The target is a ribosomal protein of the L7Ae/L30e/S12e/Gadd45 family from Proteinivorax, and the sequence used may be just one domain of it.

Target sequence: MISLLGFARKAGKLSLGSTAVEKSIKAKKAKLIIITEDASNNTKDNFYKKANSMHIPIIEKFNQKQLGNALGKSNTTVVSIVDKGFAKAILKKWEGGKYSVE

The binder is a nanobody, numbered sequentially along its chain rather than by an antibody scheme.

Starting nanobody: QVQLQESGGGLVQAGGSLRLSCAASGSIYSIGIMDWDRQAPGKQRELVATIDSNGSADYADSVKGRFTISRDNAKNTVYLQMNSLKPEDTAVYYCNAIITERRRDVGIYWGQGTQVTVSS

This is the structural model for those sequences.
């Protein structure tokens, strides 16, 4: 999953950090939001509220160090994927997705 | 208990049209991206069309100009209008969606598929 984030950044399909992610939500560009497990509760509550109001899936994964190392920007707690293809590919890697078994 | 149910498939003559529907039901908090994929016998599943929660759509090159994806967010339903159908469009068509349950449970869900057969 982390390597797909690196590819998405190289393709110009990520917004990194709270301000950029909020802008991507308002511009209707964000397709998936990833927030780190070690983000503050206030940061998590803020982004869950914004993502849910705009029907954007949001997941918790990684810590700030993992994201910062992978993306070349230290202390990154939140990113958005602004491309449908990358968003789907990343979610498929995240827990294998959830499938209807019925 | 999220379920996706496709409908609208069937047998149609080349040049004809079909409209597929896929309704999501169950414990749905919100739906993000919804897709139509297809799989012909002996071939890999391929993306046909995709639409986000804002209505922005993209298509496979093989169907551009002939197929239209749309969604009704109030009904949790995605549609595929298929015009100018060709025998090469024969496949099982599957809908899938990124769905959030209980505000935090995100997953990708698939329907069981609907058969589309285009005769020459």
């Amino acid at each position: 999953m982390i390597s797909l984030l690196g590819f998405a950044r190289k393709a110009g399909k990520l917004s990194l950090g709270s301000t950029a992610v909020e802008k991507s939500i308002k511009a209707k560009k964000a397709k998936l939001i990833i927030i780190t497990e070690d983000a503050s509760n206030n940061t998590k509550d803020n982004f869950y509220k914004k993502a849910n109001s705009m029907h954007i899936p949001i997941i918790e994964k990684f810590n700030q160090k993992q994201l910062g190392n992978a993306l070349g920007k230290s202390n990154t707690t939140v990113v958005s994927i602004v491309d449908k293809g990358f968003a789907k590919a990343i979610l498929k890697k995240w827990e294998g997705g959830k499938y209807s078994v019925e | 208990q999220v379920q996706l149910q496709e409908s609208g498939g069937g047998l149609v003559q080349a040049g004809g049209s079909l409209r597929l529907s896929c309704a999501a039901s169950g414990s749905i908090y919100s739906i993000g991206i919804m897709d139509w994929d297809r799989q012909a016998p002996g071939k890999q599943r391929e993306l046909v069309a995709t639409i986000d929660s804002n209505g922005s759509a993209d298509y496979a090159d093989s169907v551009k100009g002939r197929f239209t994806i749309s969604r009704d967010n109030a009904k949790n339903t995605v549609y595929l209008q298929m015009n100018s159908l060709k025998p090469e469009d024969t496949a099982v068509y599957y809908c899938n969606a990124i769905i959030t349950e209980r505000r935090r449970d995100v997953g990708i869900y698939w329907g069981q598929g609907t058969q589309v057969t285009v005769s020459s």

The target's site spans helices, strands and loops. It is rich in lysines, including K31, K84, K88 and K98, and has a nonpolar patch around P57, I59 and L91. All structures and binding outcomes here are predictions, not measurements. Mutations are always in the nanobody, and each trial is compared with the reference, the best design so far.

Q: What does G32K+R103H do? G32 in CDR1 grazes target H55 and P57, while R103 in CDR3 grazes target Y48 and N52.

A: The pair is predicted to be strongly deleterious, and no reliable complex emerges. Lysine may crowd a space suited to glycine, but the two mutations cannot be separated.

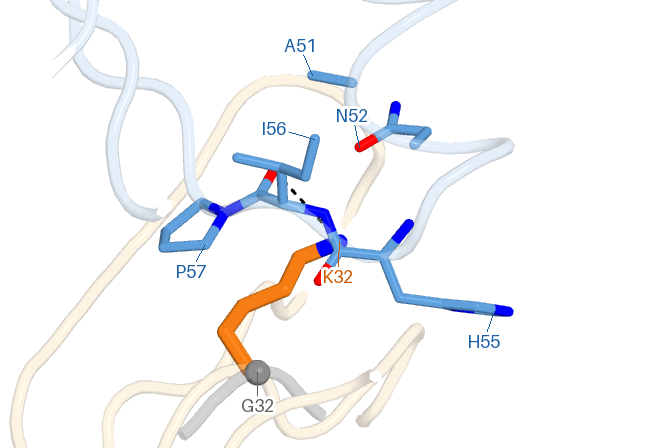
G32K near target N52, H55 and P57, with the old side chain gray, the new one orange and target residues blue. Here and below, any dashes link polar atoms that lie close in one sampled model; only those that persist from model to model count as bonds in the text.

Q: How does G32F+S53G fare? G32 lies at the edge of target H55 and P57, and S53 in CDR2 brushes target M54 and H55.

A: The calculation strongly disfavors it and finds no dependable binding mode. Both trials that enlarge G32 go badly, which suggests limited room, though neither isolates it.

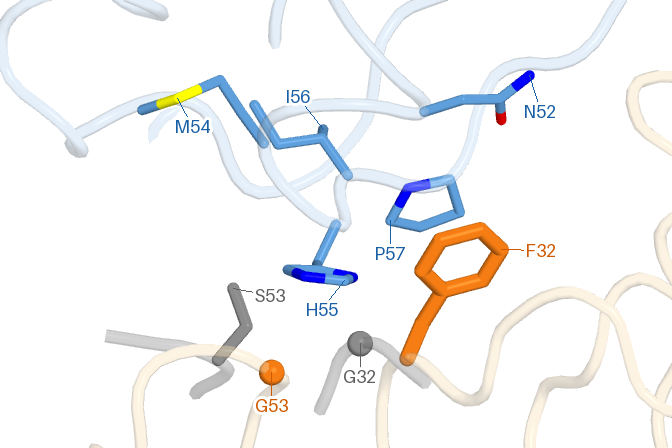
G32F+S53G beside target M54, H55 and P57.

Q: I98 in CDR3 rests against target P57, K88 and L91. What happens with I98G?

A: Affinity is expected to fall sharply, and the nanobody cannot be placed with confidence. Removing the side chain probably leaves a cavity over the nonpolar patch.

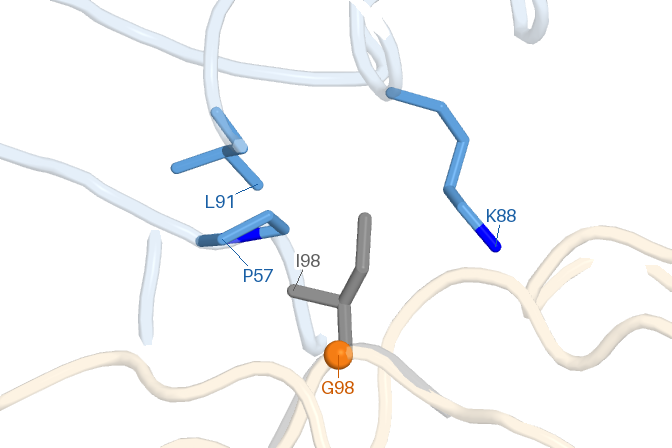
I98G, overlaid on the earlier design's pose, with target P57, K88 and L91.

Q: What about I33Y+Y109D? I33 in CDR1 lies against target K84 and K88, and Y109 in CDR3 against target K98.

A: This is predicted to be highly deleterious, with no trustworthy pose. Tyrosine may be too large between the lysines, or the loss of the ring at 109 may matter.

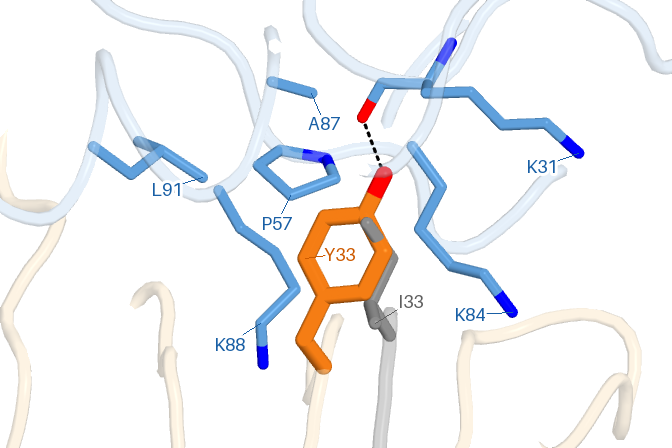
I33Y with target K84, A87, K88 and L91.

Q: Y29 in CDR1 leans on target N52, and D52 in CDR2 contacts target K84 and forms a salt bridge with target K31. What follows from Y29G+D52L?

A: The calculation heavily disfavors the pair, and the docking becomes uncertain. Leucine cannot form the salt bridge, a plausible cause, although Y29G may contribute.

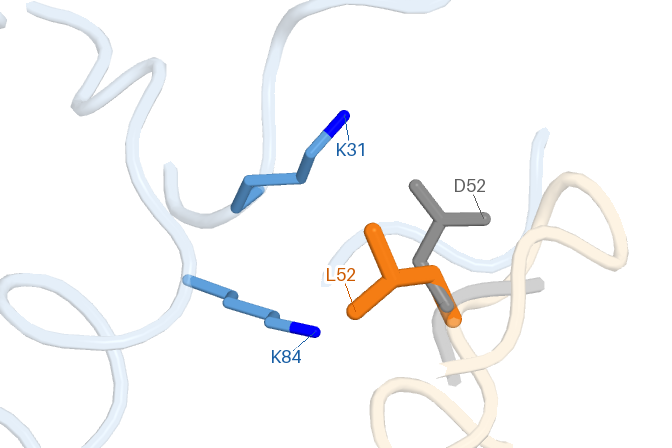
D52L with target K31 and K84.

Q: What is the effect of Y29D+R103L? Y29 contacts target N52, and R103 only skims target Y48 and N52.

A: It is predicted to be neutral. D29 makes no lasting contact, L103 settles against target N52, and binder R104 gains a salt bridge with target D45. The tyrosine seems dispensable, unless the gains mask its loss.

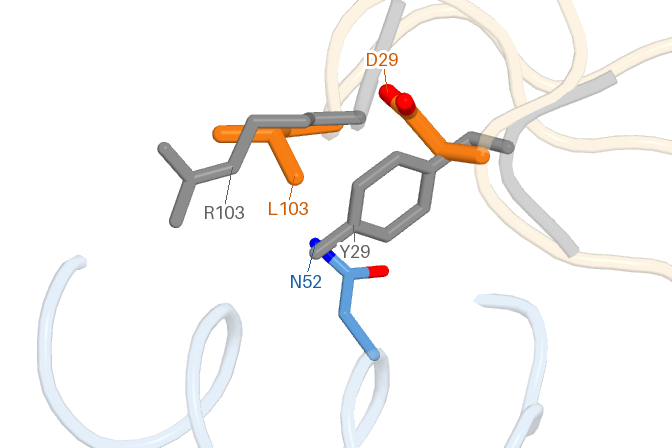
Y29D+R103L around target N52.

Q: D52 pairs with target K31 and touches target K84. What does D52N do?

A: It is expected to reduce affinity greatly, and no convincing complex forms. Asparagine keeps nearly the same shape but drops the charge, so the negative charge is probably what matters here.

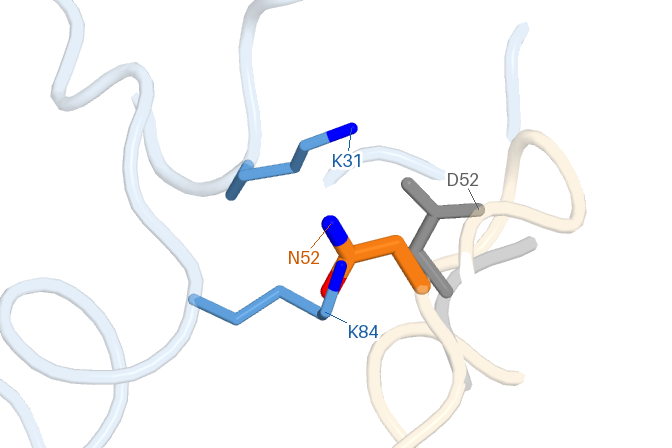
D52N, superposed on the earlier design's pose, with target K31 and K84.

Q: Y29 sits against target N52. How does Y29L compare?

A: Y29L is predicted to be beneficial and becomes the reference. Leucine only grazes target N52, so the contacts do not explain the gain.

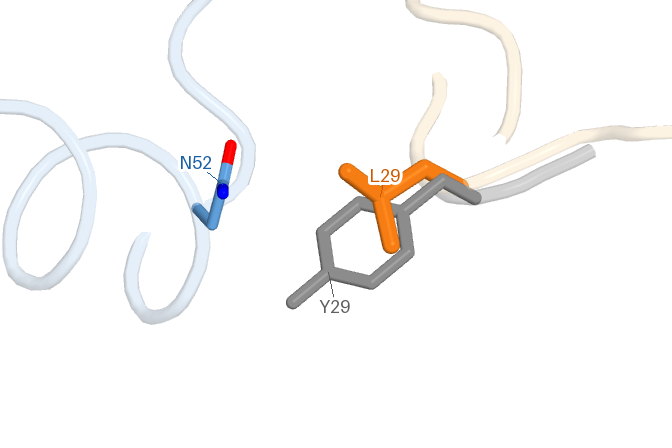
Y29L next to target N52.

Q: What comes of T100I+G107F in CDR3? T100 brushes target P57, and G107 has no consistent target contact.

A: The pair is strongly disfavored by the calculation, even though I100 reaches target H55 and P57, and F107 meets target E95 and K98. The added bulk may distort the loop.

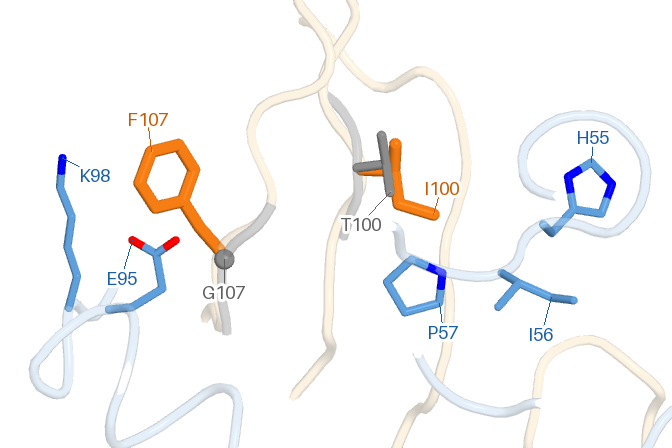
T100I+G107F with target H55, P57, E95 and K98.

Q: D35 in CDR1 lies against target K88 and forms a salt bridge with it. What does D35E change?

A: Affinity is expected to stay about the same. E35 keeps the salt bridge, while contact with target K88 shifts from binder I33 to I108. Either acid apparently serves, and the reference keeps D35.

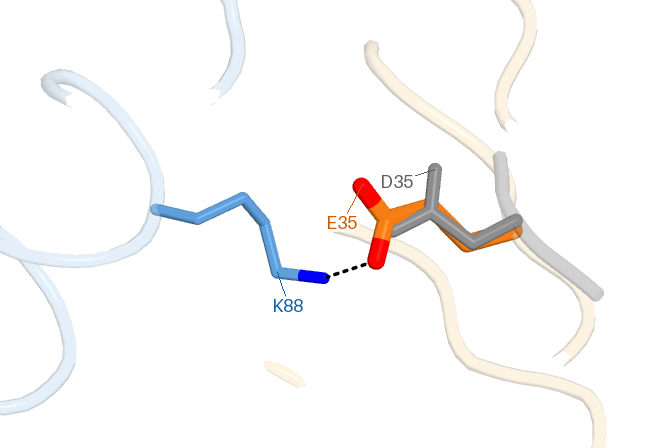
D35E with target K88.

Q: I31 in CDR1 makes only glancing contact with target H55. What about I31L?

A: It is predicted to be deleterious. Leucine touches the histidine just as lightly, and binder D35 loses some contact with target K88, though E101 gains a salt bridge with target K98. The altered branching may affect loop shape, but the contacts give no clear cause.

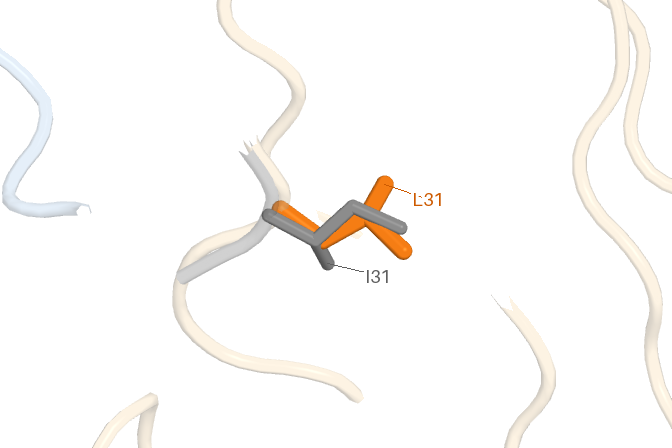
I31L, with no target residue near enough to be drawn.

Q: How does S56D+R104Q fare? S56 in CDR2 grazes target K84, and R104 in CDR3 rests on target Y48.

A: The calculation favors the pair, and both mutations enter the reference. D56 forms a salt bridge and a backbone hydrogen bond with target K84, and Q104 hydrogen-bonds to target E60. Binder E101 also pairs with target K98, while D35 and D52 lose some packing. A more negative binder plausibly suits this lysine-rich site, though neither mutation can be credited alone.

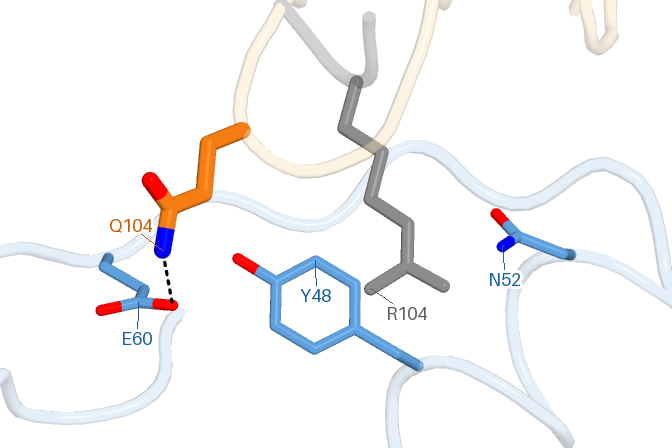
R104Q with target Y48, N52 and E60.

Q: S30 in CDR1 contacts target H55, and T100 skims target P57. What happens with S30R+T100V?

A: A large loss of affinity is expected. Yet R30 hydrogen-bonds to target N52 and the backbone of target I56, and V100 presses on target P57, so the contacts do not account for it. Both trials that replace T100 with a nonpolar residue fare poorly, hinting that its hydroxyl matters, but each includes another mutation.

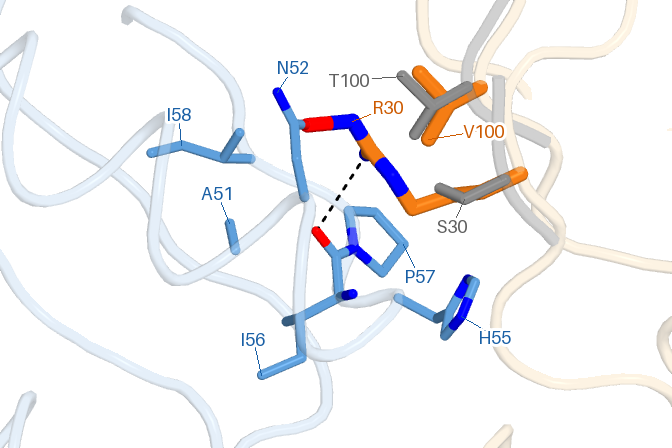
S30R+T100V with target N52, H55, I56 and P57.

Q: I33 lies along target K84 and K88. What does I33D do?

A: It is predicted to be severely deleterious. D33 touches only target K84, and binder D56 and D58 lose their salt bridges to that lysine. Isoleucine probably supports the lysines' nonpolar stems and positions their tips for the surrounding acids, so a nearby lysine does not always call for an aspartate.

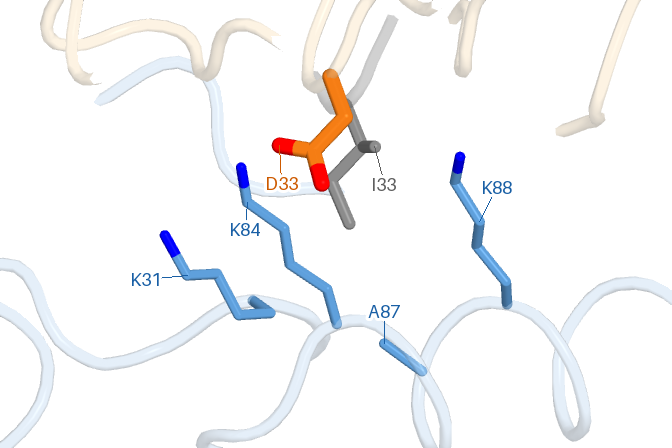
I33D with target K31, K84 and K88.

Q: S30 touches target H55. What is the result of S30W?

A: The calculation rates it neutral. W30 spreads over target A51, N52, H55 and I56 and hydrogen-bonds to the I56 backbone, while binder V106 loses contact with target L91. There seems to be room for bulk here, but no net reward.

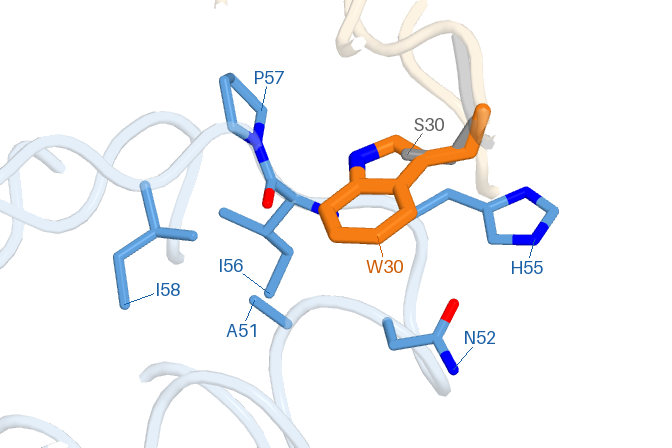
S30W with target A51, N52, H55 and I56.

Q: What about S53R+Q104I? S53 contacts target H55 and hydrogen-bonds to the backbone of target M54, while Q104 hydrogen-bonds to target E60.

A: This is expected to reduce affinity substantially. R53 stays against target H55 and I104 lies on target Y48, but both hydrogen bonds go, as does the bridge from binder E101 to target K98. Lost polar contacts or added positive charge could be responsible.

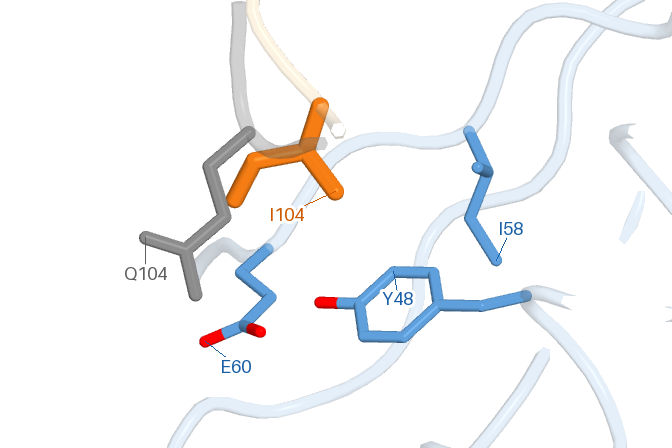
Q104I with target Y48, I58 and E60.

Q: I108 in CDR3 contacts target K88, L91 and K92, and its backbone bonds to that of target K98. How does I108H do?

A: The calculation disfavors it. H108 keeps the backbone bond but leaves the helix for target Y99. Binder N96 also loses its hydrogen bond to target K88, and R103 its contacts with target D45 and Y48. The helix face likely prefers an aliphatic side chain.

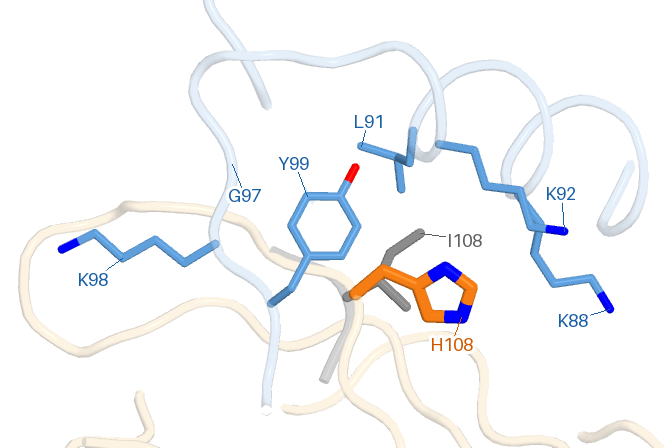
I108H with target K88, L91, K92, K98 and Y99.

Q: What does S53G+E101T do? S53 touches target H55 and bonds to the backbone of target M54, while E101 in CDR3 forms a salt bridge with target K98.

A: It is expected to enhance affinity, and both mutations join the reference. G53 only brushes target H55, and T101 has no stable contact. However, binder N54 takes over the bond to target M54, and D35 and D52 regain packing against their lysines. Glycine may let CDR2 settle better, though its share is unknown. Its place here also points to G32F as the likelier problem in the earlier pairing.

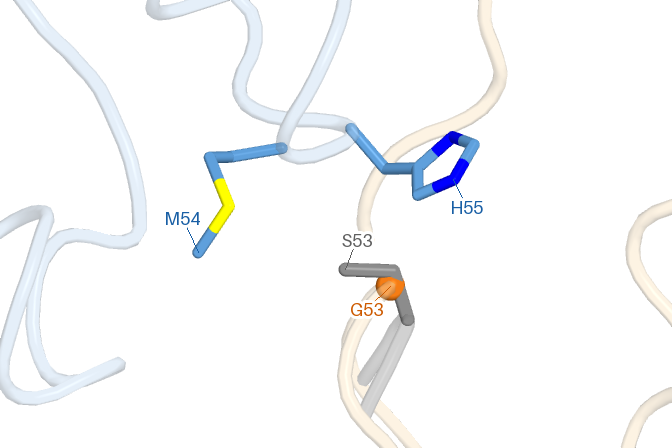
S53G beside target M54 and H55.

Q: N54 in CDR2 touches target K28 and bonds to the backbone of target M54, while I98 covers target P57 and L91. What follows from N54G+I98V?

A: The pair is predicted to be neutral, so the reference stands. G54 loses the hydrogen bond and only grazes target K28, whereas V98 contacts target P57, K88 and L91. Valine apparently preserves the nonpolar cover that glycine at 98 cannot provide.

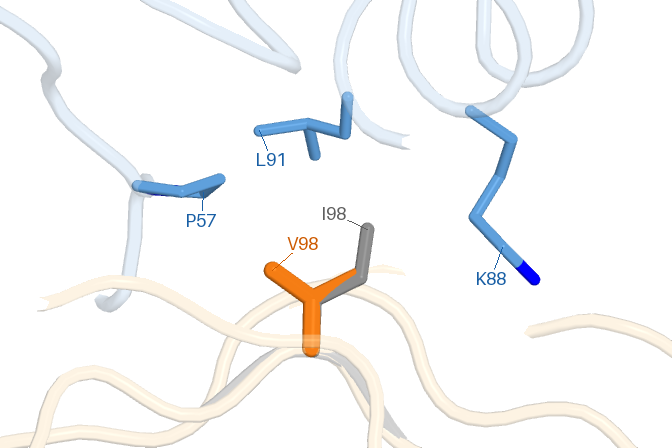
I98V with target P57, K88 and L91.

The best design overall carries Y29L+S53G+S56D+E101T+R104Q. The calculation strongly favors it over the start and models its interface with confidence.

Final nanobody: QVQLQESGGGLVQAGGSLRLSCAASGSILSIGIMDWDRQAPGKQRELVATIDGNGDADYADSVKGRFTISRDNAKNTVYLQMNSLKPEDTAVYYCNAIITTRRQDVGIYWGQGTQVTVSS

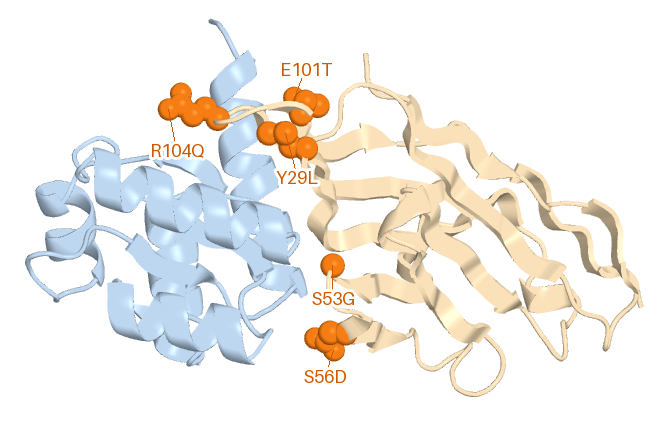
The whole final complex, with the target pale blue, the binder pale orange and side chains that differ from the start as orange spheres.

For this target, the predictions favor a nonpolar center bordered by acids. Binder I33 lies along target K84 and K88, while I98, V106 and I108 cover the surface around target P57, I59 and L91. These positions appear to suit aliphatic side chains, with valine tolerated at 98.

Around them, the predictions favor aspartate at binder position 52 for target K31, either acid at 35 for target K88, and aspartates at 56 and 58 for target K84. The best design also has a polar residue at 104 facing target E60, leucine at 29 and, as a pair, glycine at 53 and threonine at 101.

The calculations argue against neutralizing binder D52, putting an acid at 33, removing the side chain at 98, and using histidine at 108 or leucine at 31. Less certainly, they disfavor bulk at 32 and a nonpolar replacement for T100. Extra contacts alone do not bring better predicted binding.